The target is a bacterial DUF2290 domain-containing protein, or possibly one domain of it. The site takes in a short strand and nearby helices and loops, with a mix of aromatic, aliphatic and charged side chains.

Target sequence: MKKKEKVFREVRKVTQELIRCGLAEEYNFPIMQNVDVVWEKYTDISCYLKNMEYAKIYDEIEKNHNFNAKLPDGGILQLMYRFNNRGTELQSHRLAYYPSPSFEVYQNDVELYDADYLYGDILNKDVLPVVIRADYNNEEVDSIIYHPYSHITLGGYKNCRIPANRPISPIQFVKFIMEHFYYEPSSQLKFDFELESVVKFDEHIAEKDTQKSRIVI

The starting design is a 67-residue minibinder with two helices: GLSEEQKEKIADIQENQMKALKEEFERQHDEIVKKDPKDKEAIRALHDSYMAKREAILDKIRAVLDS

Modelled complex:
Amino acid sequence: MKKKEKVFREVRKVTQELIRCGLAEEYNFPIMQNVDVVWEKYTDISCYLKNMEYAKIYDEIEKNHNFNAKLPDGGILQLMYRFNNRGTELQSHRLAYYPSPSFEVYQNDVELYDADYLYGDILNKDVLPVVIRADYNNEEVDSIIYHPYSHITLGGYKNCRIPANRPISPIQFVKFIMEHFYYEPSSQLKFDFELESVVKFDEHIAEKDTQKSRIVI
Amino acid sequence: GLSEEQKEKIADIQENQMKALKEEFERQHDEIVKKDPKDKEAIRALHDSYMAKREAILDKIRAVLDS
């Protein structure tokens, strides 16, 4: 089985798990489109978004259903992978968690927040949304900003690029989000934390990046 | 795999059952809060009823996924 198809099946498997346990309020199943693994209703609007404020970026993604899944608190998951023409080699990925800019549904409704124990452990009052991205390129990016092959970005900091030693699989990324941001509701809804990735990406980290704090997967 | 028939069945359940349930829950929640925003027992009872009905709809979705 080609690696593109393995990744496609893994995105489908984790999407089905989110649906099955009730963590996906809205969802789009994955599709293979040309060299990409994306989702139904996928629109490539990355150039359009790069100069927008966060709330507007979120609104564009949300209103166009441009995501794999939307979680009950409004958090959005995007899982996009690009392969070579043969589908045998990963060229890039763009994985994202976009928290809702309007946590107000839970924070400003004191009685709902206090009564809804599924989400009381996710959000304290006055929490700021922190976007999490996991990006990979198999070639060096021609950029004046530090750019490891595989990296994680937190929030809107242009200089935050935490190296990872290899590309991140769909199951690895979704489990990371569920384990660290949705642990209590995922446990209560019995999300399968025993899901194992069958996709094996080769290690791809520059020697200079092995000298920095980094994520080993 | 996941067939087109399975996808259509799940979408139908989501649109006609799950979405309707959520809208009714939100309406009933607003009524309780308008009457007494500190009535935690009424809010809890509504939430428990909602979660039970939601679980029943999810069982229908699970049955489609398993077919």

All structures and effects on binding here are a model's presumably reasonable guesses, and none has been measured.

At the start, the binder's N-terminus and first helix run past target Phe29, Glu25 and Leu112, while its second helix meets target Glu111, Leu118, Gly22, Glu25 and Arg20. Each step edits the best design so far, which I call the parent, and is compared with it.

Step 1 is K7E + L65I, which according to the prediction makes the binder worse at holding the target. In the first helix, Glu7 rests against target Phe29 as the lysine does, and adds a salt bridge to target Arg12. In the second, Ile65 keeps the leucine's contact with target Arg20. Binder Ile43 loses touch with target Glu111, but the contacts offer no clear explanation, and neither edit can be blamed alone. The parent stays.

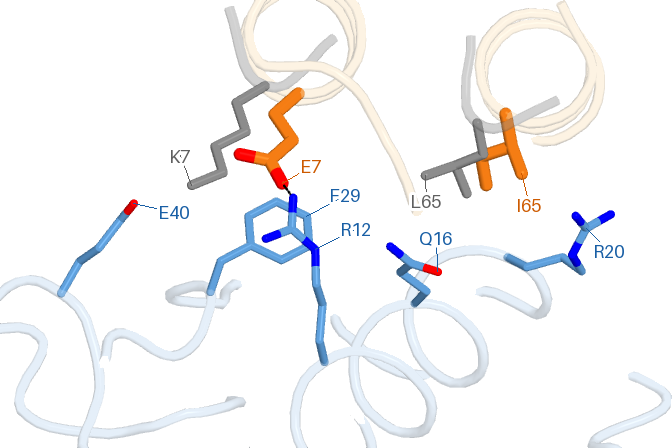
K7E + L65I near target Arg12, Arg20 and Phe29, with old side chains in gray, new ones in orange and target residues in blue. Throughout, dashed lines are the polar contacts of just the one model drawn; the description keeps to bonds found in a majority of the models.

Step 2 is R62E, and according to the structural model it greatly decreases binding. Arg62, in the binder's second helix, lies against target Arg20 and hydrogen bonds to its backbone despite their like charges. Glutamate looks like the natural partner, yet the model can no longer place the binder reliably. Its side chain cannot donate that hydrogen bond, which may matter more than the charge.

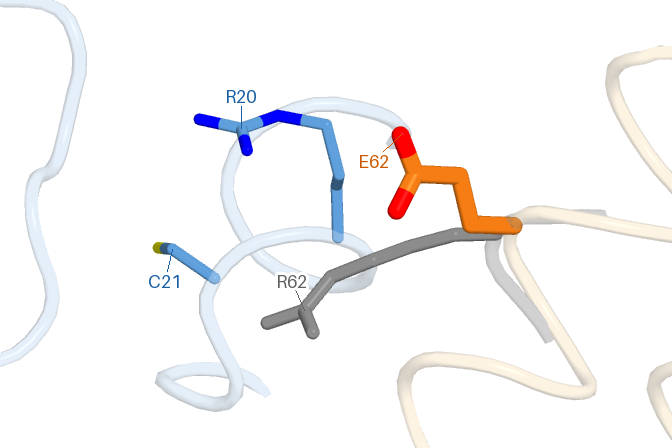
R62E laid onto the parent's pose, beside target Arg20 and Cys21.

If R54M + L58R is made, as in step 3, the binder is expected to bind far worse. In the parent's second helix, Arg54 hydrogen bonds to the backbone of target Gly22 and pairs with target Glu25, while Leu58 covers the same glycine. The variant has no dependable pose. Methionine cannot make those polar contacts, and arginine may fit poorly over the glycine, so either edit could be responsible.

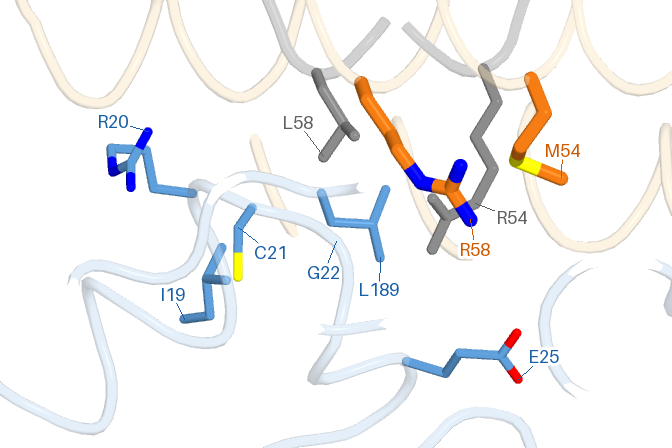
R54M + L58R with target Arg20, Gly22 and Glu25.

Step 4, R62Q, is predicted to leave the binder much worse at holding the target. Glutamine removes the like charge next to target Arg20 and can still donate a hydrogen bond, but no convincing complex emerges. Perhaps it lacks the reach to lie along that residue and meet its backbone as arginine does.

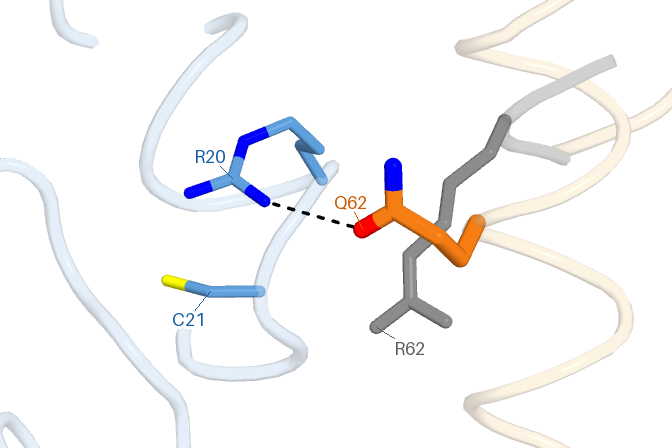
R62Q beside target Arg20 and Cys21.

Step 5 is H29R, which in the structural model increases binding. His29, in the binder's first helix, touches target Leu112, whereas Arg29 has no consistent partner, and binder Ile43 also parts from target Glu111. The contacts don't explain the gain, though a positive charge might suit this acidic stretch of the target. H29R is carried forward.

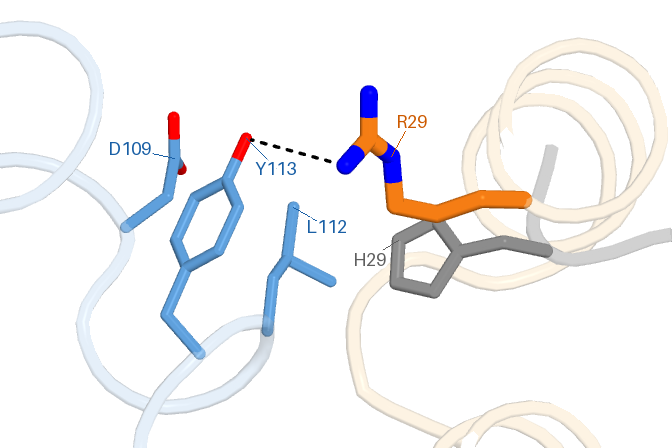
H29R with target Asp109, Leu112 and Tyr113.

With K40H in step 6, the binder is expected to bind worse. Lys40, in the second helix, lies against target Glu111, while the histidine meets target Asp114 instead. Binder Met51 loses target Leu118, although binder Arg54 gains a salt bridge to target Glu25. A flexible, positive lysine probably suits these carboxylates better than a mostly neutral ring.

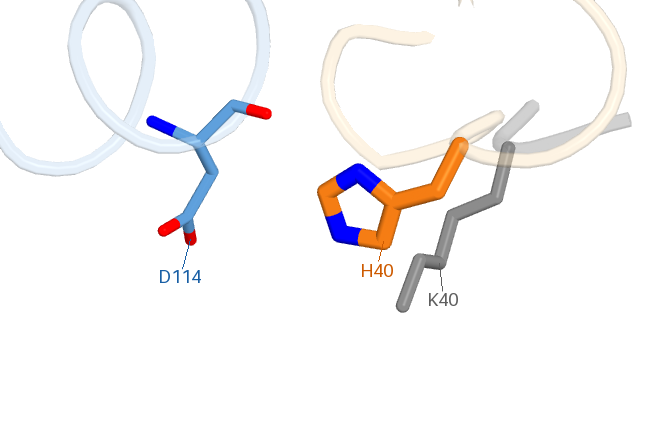
K40H near target Asp114, with the parent laid onto the new pose.

Step 7 is I43L, and the prediction is a binder that holds the target less well. In this parent's second helix, Ile43 sits against target Leu112, but leucine finds no lasting contact. Binder His47 also loses its packing and backbone hydrogen bond with target Ala115. Moving the side chain's branch point seems enough to disturb the local fit.

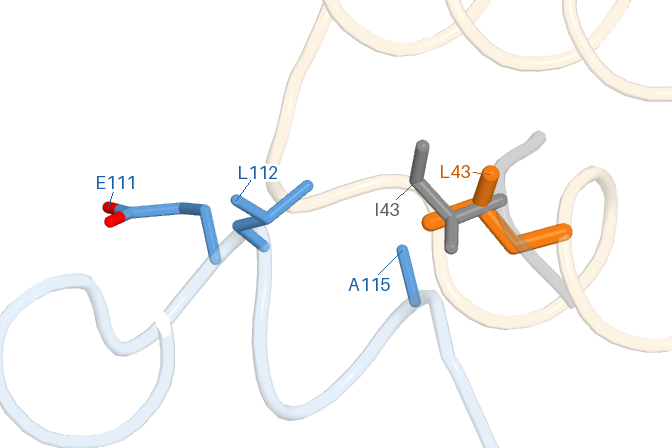
I43L with target Glu111, Leu112 and Ala115.

In step 8, L58D sharply decreases modelled binding. Binder Leu58 covers target Gly22, and with aspartate there the binder's position becomes uncertain. Glycine leaves the backbone open to close packing, and burying a carboxylate against it would probably cost a great deal of hydration.

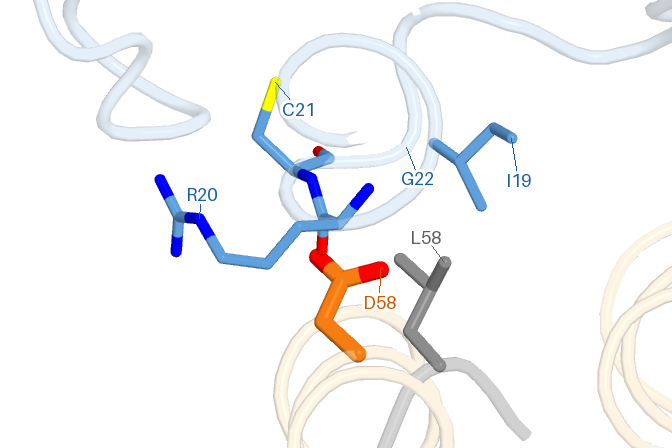
L58D with target Ile19, Arg20, Cys21 and Gly22.

If A11Y is made, as in step 9, the binder is predicted to bind better. Ala11, in the first helix, only grazes target Tyr27. The tyrosine packs against target Tyr27, Asn28, Phe29 and Glu40, and hydrogen bonds to Glu40 and the Phe29 backbone. Nearby, binder Lys7 gains a salt bridge to target Glu40 and binder Ile10 reaches target Phe29. Filling this space with a polar aromatic apparently outweighs the loss of contact between binder His47 and target Ala115. The parent now carries H29R + A11Y.

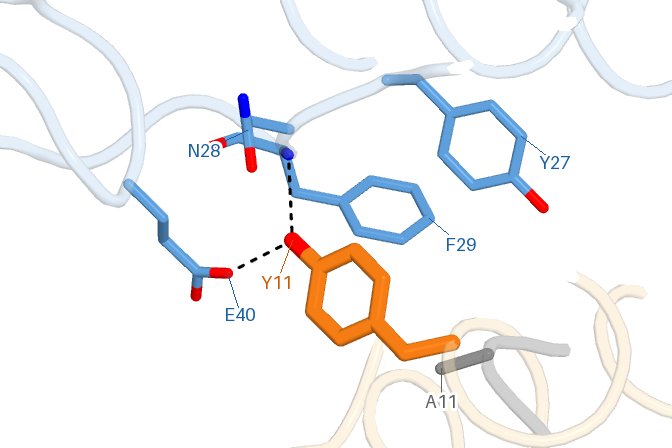
A11Y with target Tyr27, Asn28, Phe29 and Glu40.

Step 10, Q14S, weakens the binder's predicted hold. Gln14, in the first helix, hydrogen bonds to target Tyr27 and the backbone of target Glu25, and also packs against that tyrosine. Serine keeps the Tyr27 contacts but loses the backbone bond, probably because it is too short.

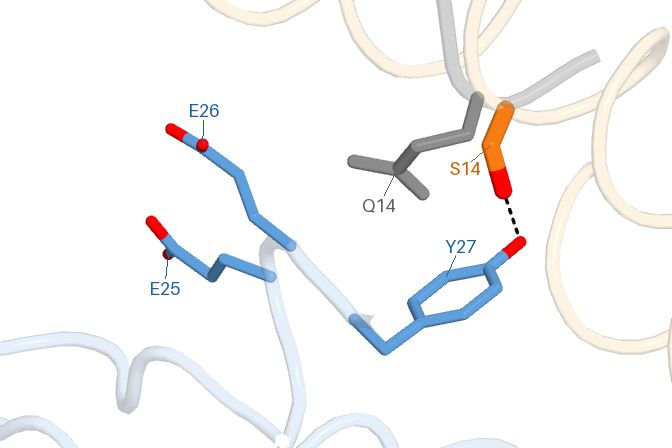
Q14S with target Glu25, Glu26 and Tyr27.

Step 11 is K7I, which according to the model leaves binding about the same. Isoleucine keeps the contact with target Phe29 and gives up the salt bridge to target Glu40, while binder Leu2 picks up contacts with target Arg12 and Gln16. That bridge may be worth little, or the shifts elsewhere may compensate. The parent keeps Lys7.

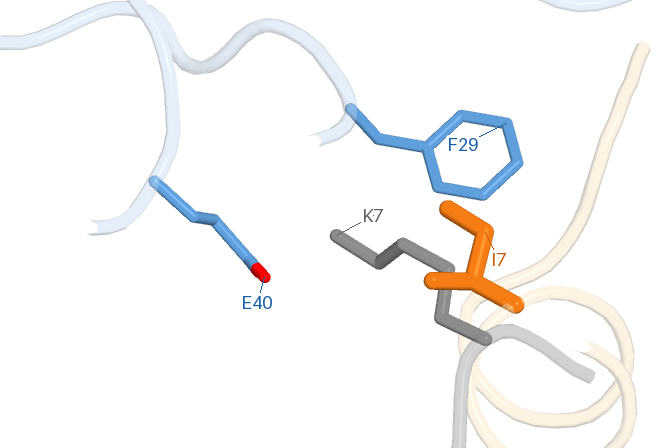
K7I beside target Phe29 and Glu40.

With K40N + R62Y in step 12, the binder is expected to bind much worse. The edits remove the lysine that now forms a salt bridge with target Glu111 and the arginine that bonds to the backbone of target Arg20, and the model finds no trustworthy arrangement. Earlier steps make position 62 the likelier culprit, but this pair cannot settle it.

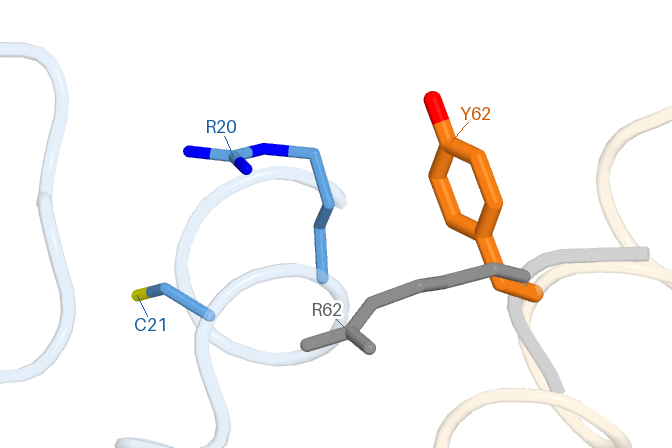
The R62Y edit beside target Arg20 and Cys21.

Step 13, I10V, is predicted to make the binder about as good at holding the target as before. Both side chains reach from the first helix to target Tyr27 and Phe29, so isoleucine's extra carbon appears dispensable. The parent keeps Ile10.

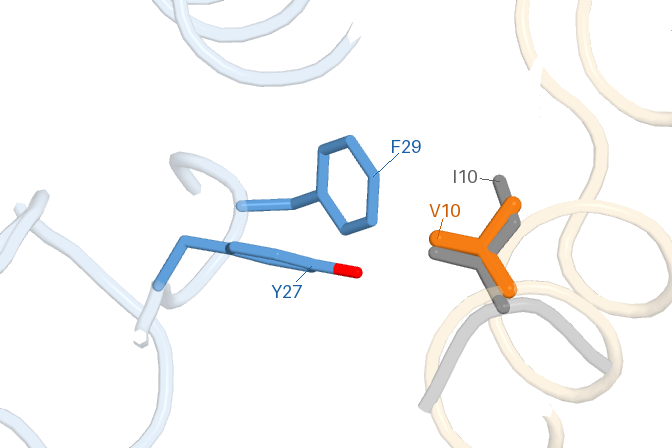
I10V with target Tyr27 and Phe29.

In step 14, R62S decreases binding in the model. Serine only brushes target Arg20 and loses arginine's hydrogen bond to its backbone. The drop is smaller than with glutamate or glutamine, possibly because this parent has Tyr11 to help hold it in place, though the different parents make that comparison uncertain.

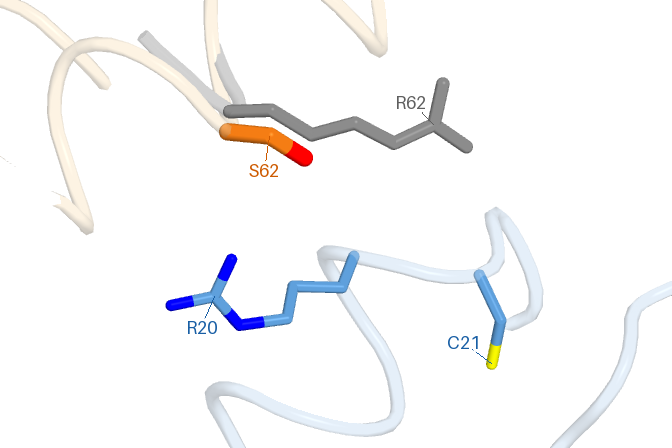
R62S beside target Arg20 and Cys21.

If Y11V is made, as in step 15, the binder is predicted to bind far worse. Valine hardly reaches target Phe29, and the tyrosine's broad packing and hydrogen bonds disappear. So do the links from binder Lys7 to target Glu40 and from binder Ile10 to target Phe29. As with alanine, a small nonpolar side chain seems unable to span the gap.

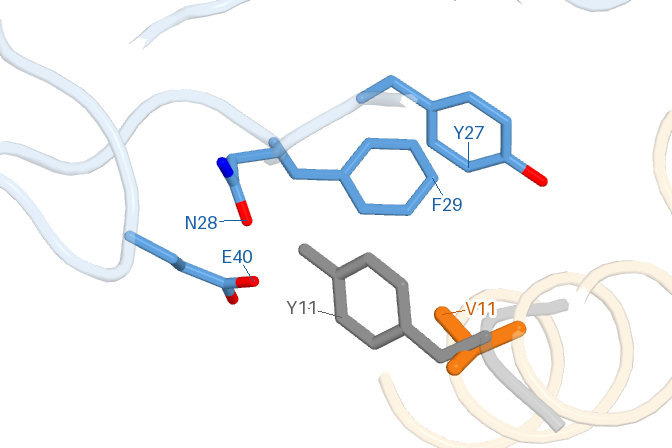
Y11V with target Tyr27, Asn28, Phe29 and Glu40.

Step 16 is Q14N + F25Y, which according to the prediction makes the binder better at holding the target. Asn14 gives up glutamine's hydrogen bond to target Tyr27 but still packs against it, and unlike serine it keeps the bond to the target Glu25 backbone. Position 25, also in the first helix, has no consistent target contact with either ring. Binder Arg29 replaces binder Val33 against target Leu112. The contacts don't clearly account for the gain, and neither edit can take the credit alone. Both are kept.

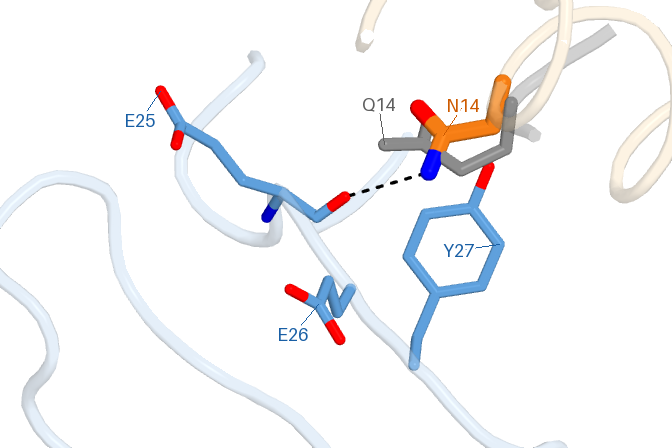
The Q14N edit with target Glu25, Glu26 and Tyr27.

The best design overall is A11Y + Q14N + F25Y + H29R, which has a confidently modelled interface and is predicted to bind far better than the start: GLSEEQKEKIYDINENQMKALKEEYERQRDEIVKKDPKDKEAIRALHDSYMAKREAILDKIRAVLDS

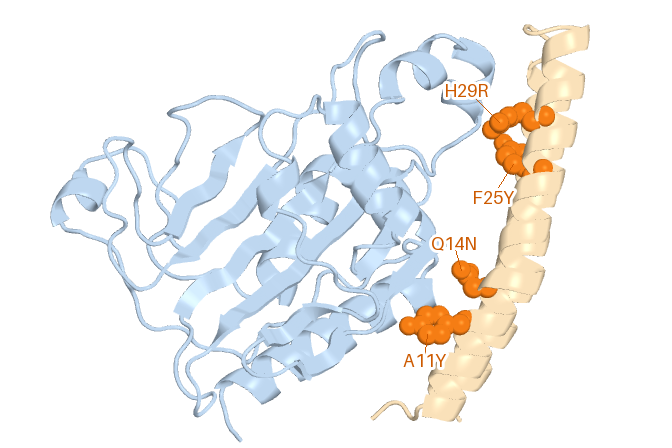
The final complex, with the target in pale blue, the binder in pale orange and side chains that differ from the start as orange spheres.

Against this target, the predictions favor a binder that combines close packing with hydrogen bonds to exposed backbone. On the first helix, that means tyrosine at position 11, facing target Tyr27, Phe29 and Glu40, and an amide at 14 that reaches the backbone of target Glu25. Binder positions 7 and 10 are more forgiving, accepting isoleucine and valine respectively.

On the second helix, the predictions favor arginine at 62 against target Arg20 and leucine at 58 over target Gly22. Binder Arg54 also bonds to the backbone there and looks worth keeping, although it is never changed alone. Near target Glu111 and Leu112, the preferred binder residues are Lys40, Ile43 and, from the first helix, Arg29.

The things to avoid, as far as these predictions go, are a small side chain at 11 or 14, a charge at 58, and even a swap as mild as leucine at 43. They also argue against replacing binder Arg62 just because it sits beside another arginine, since every variant tried without it is predicted to bind worse.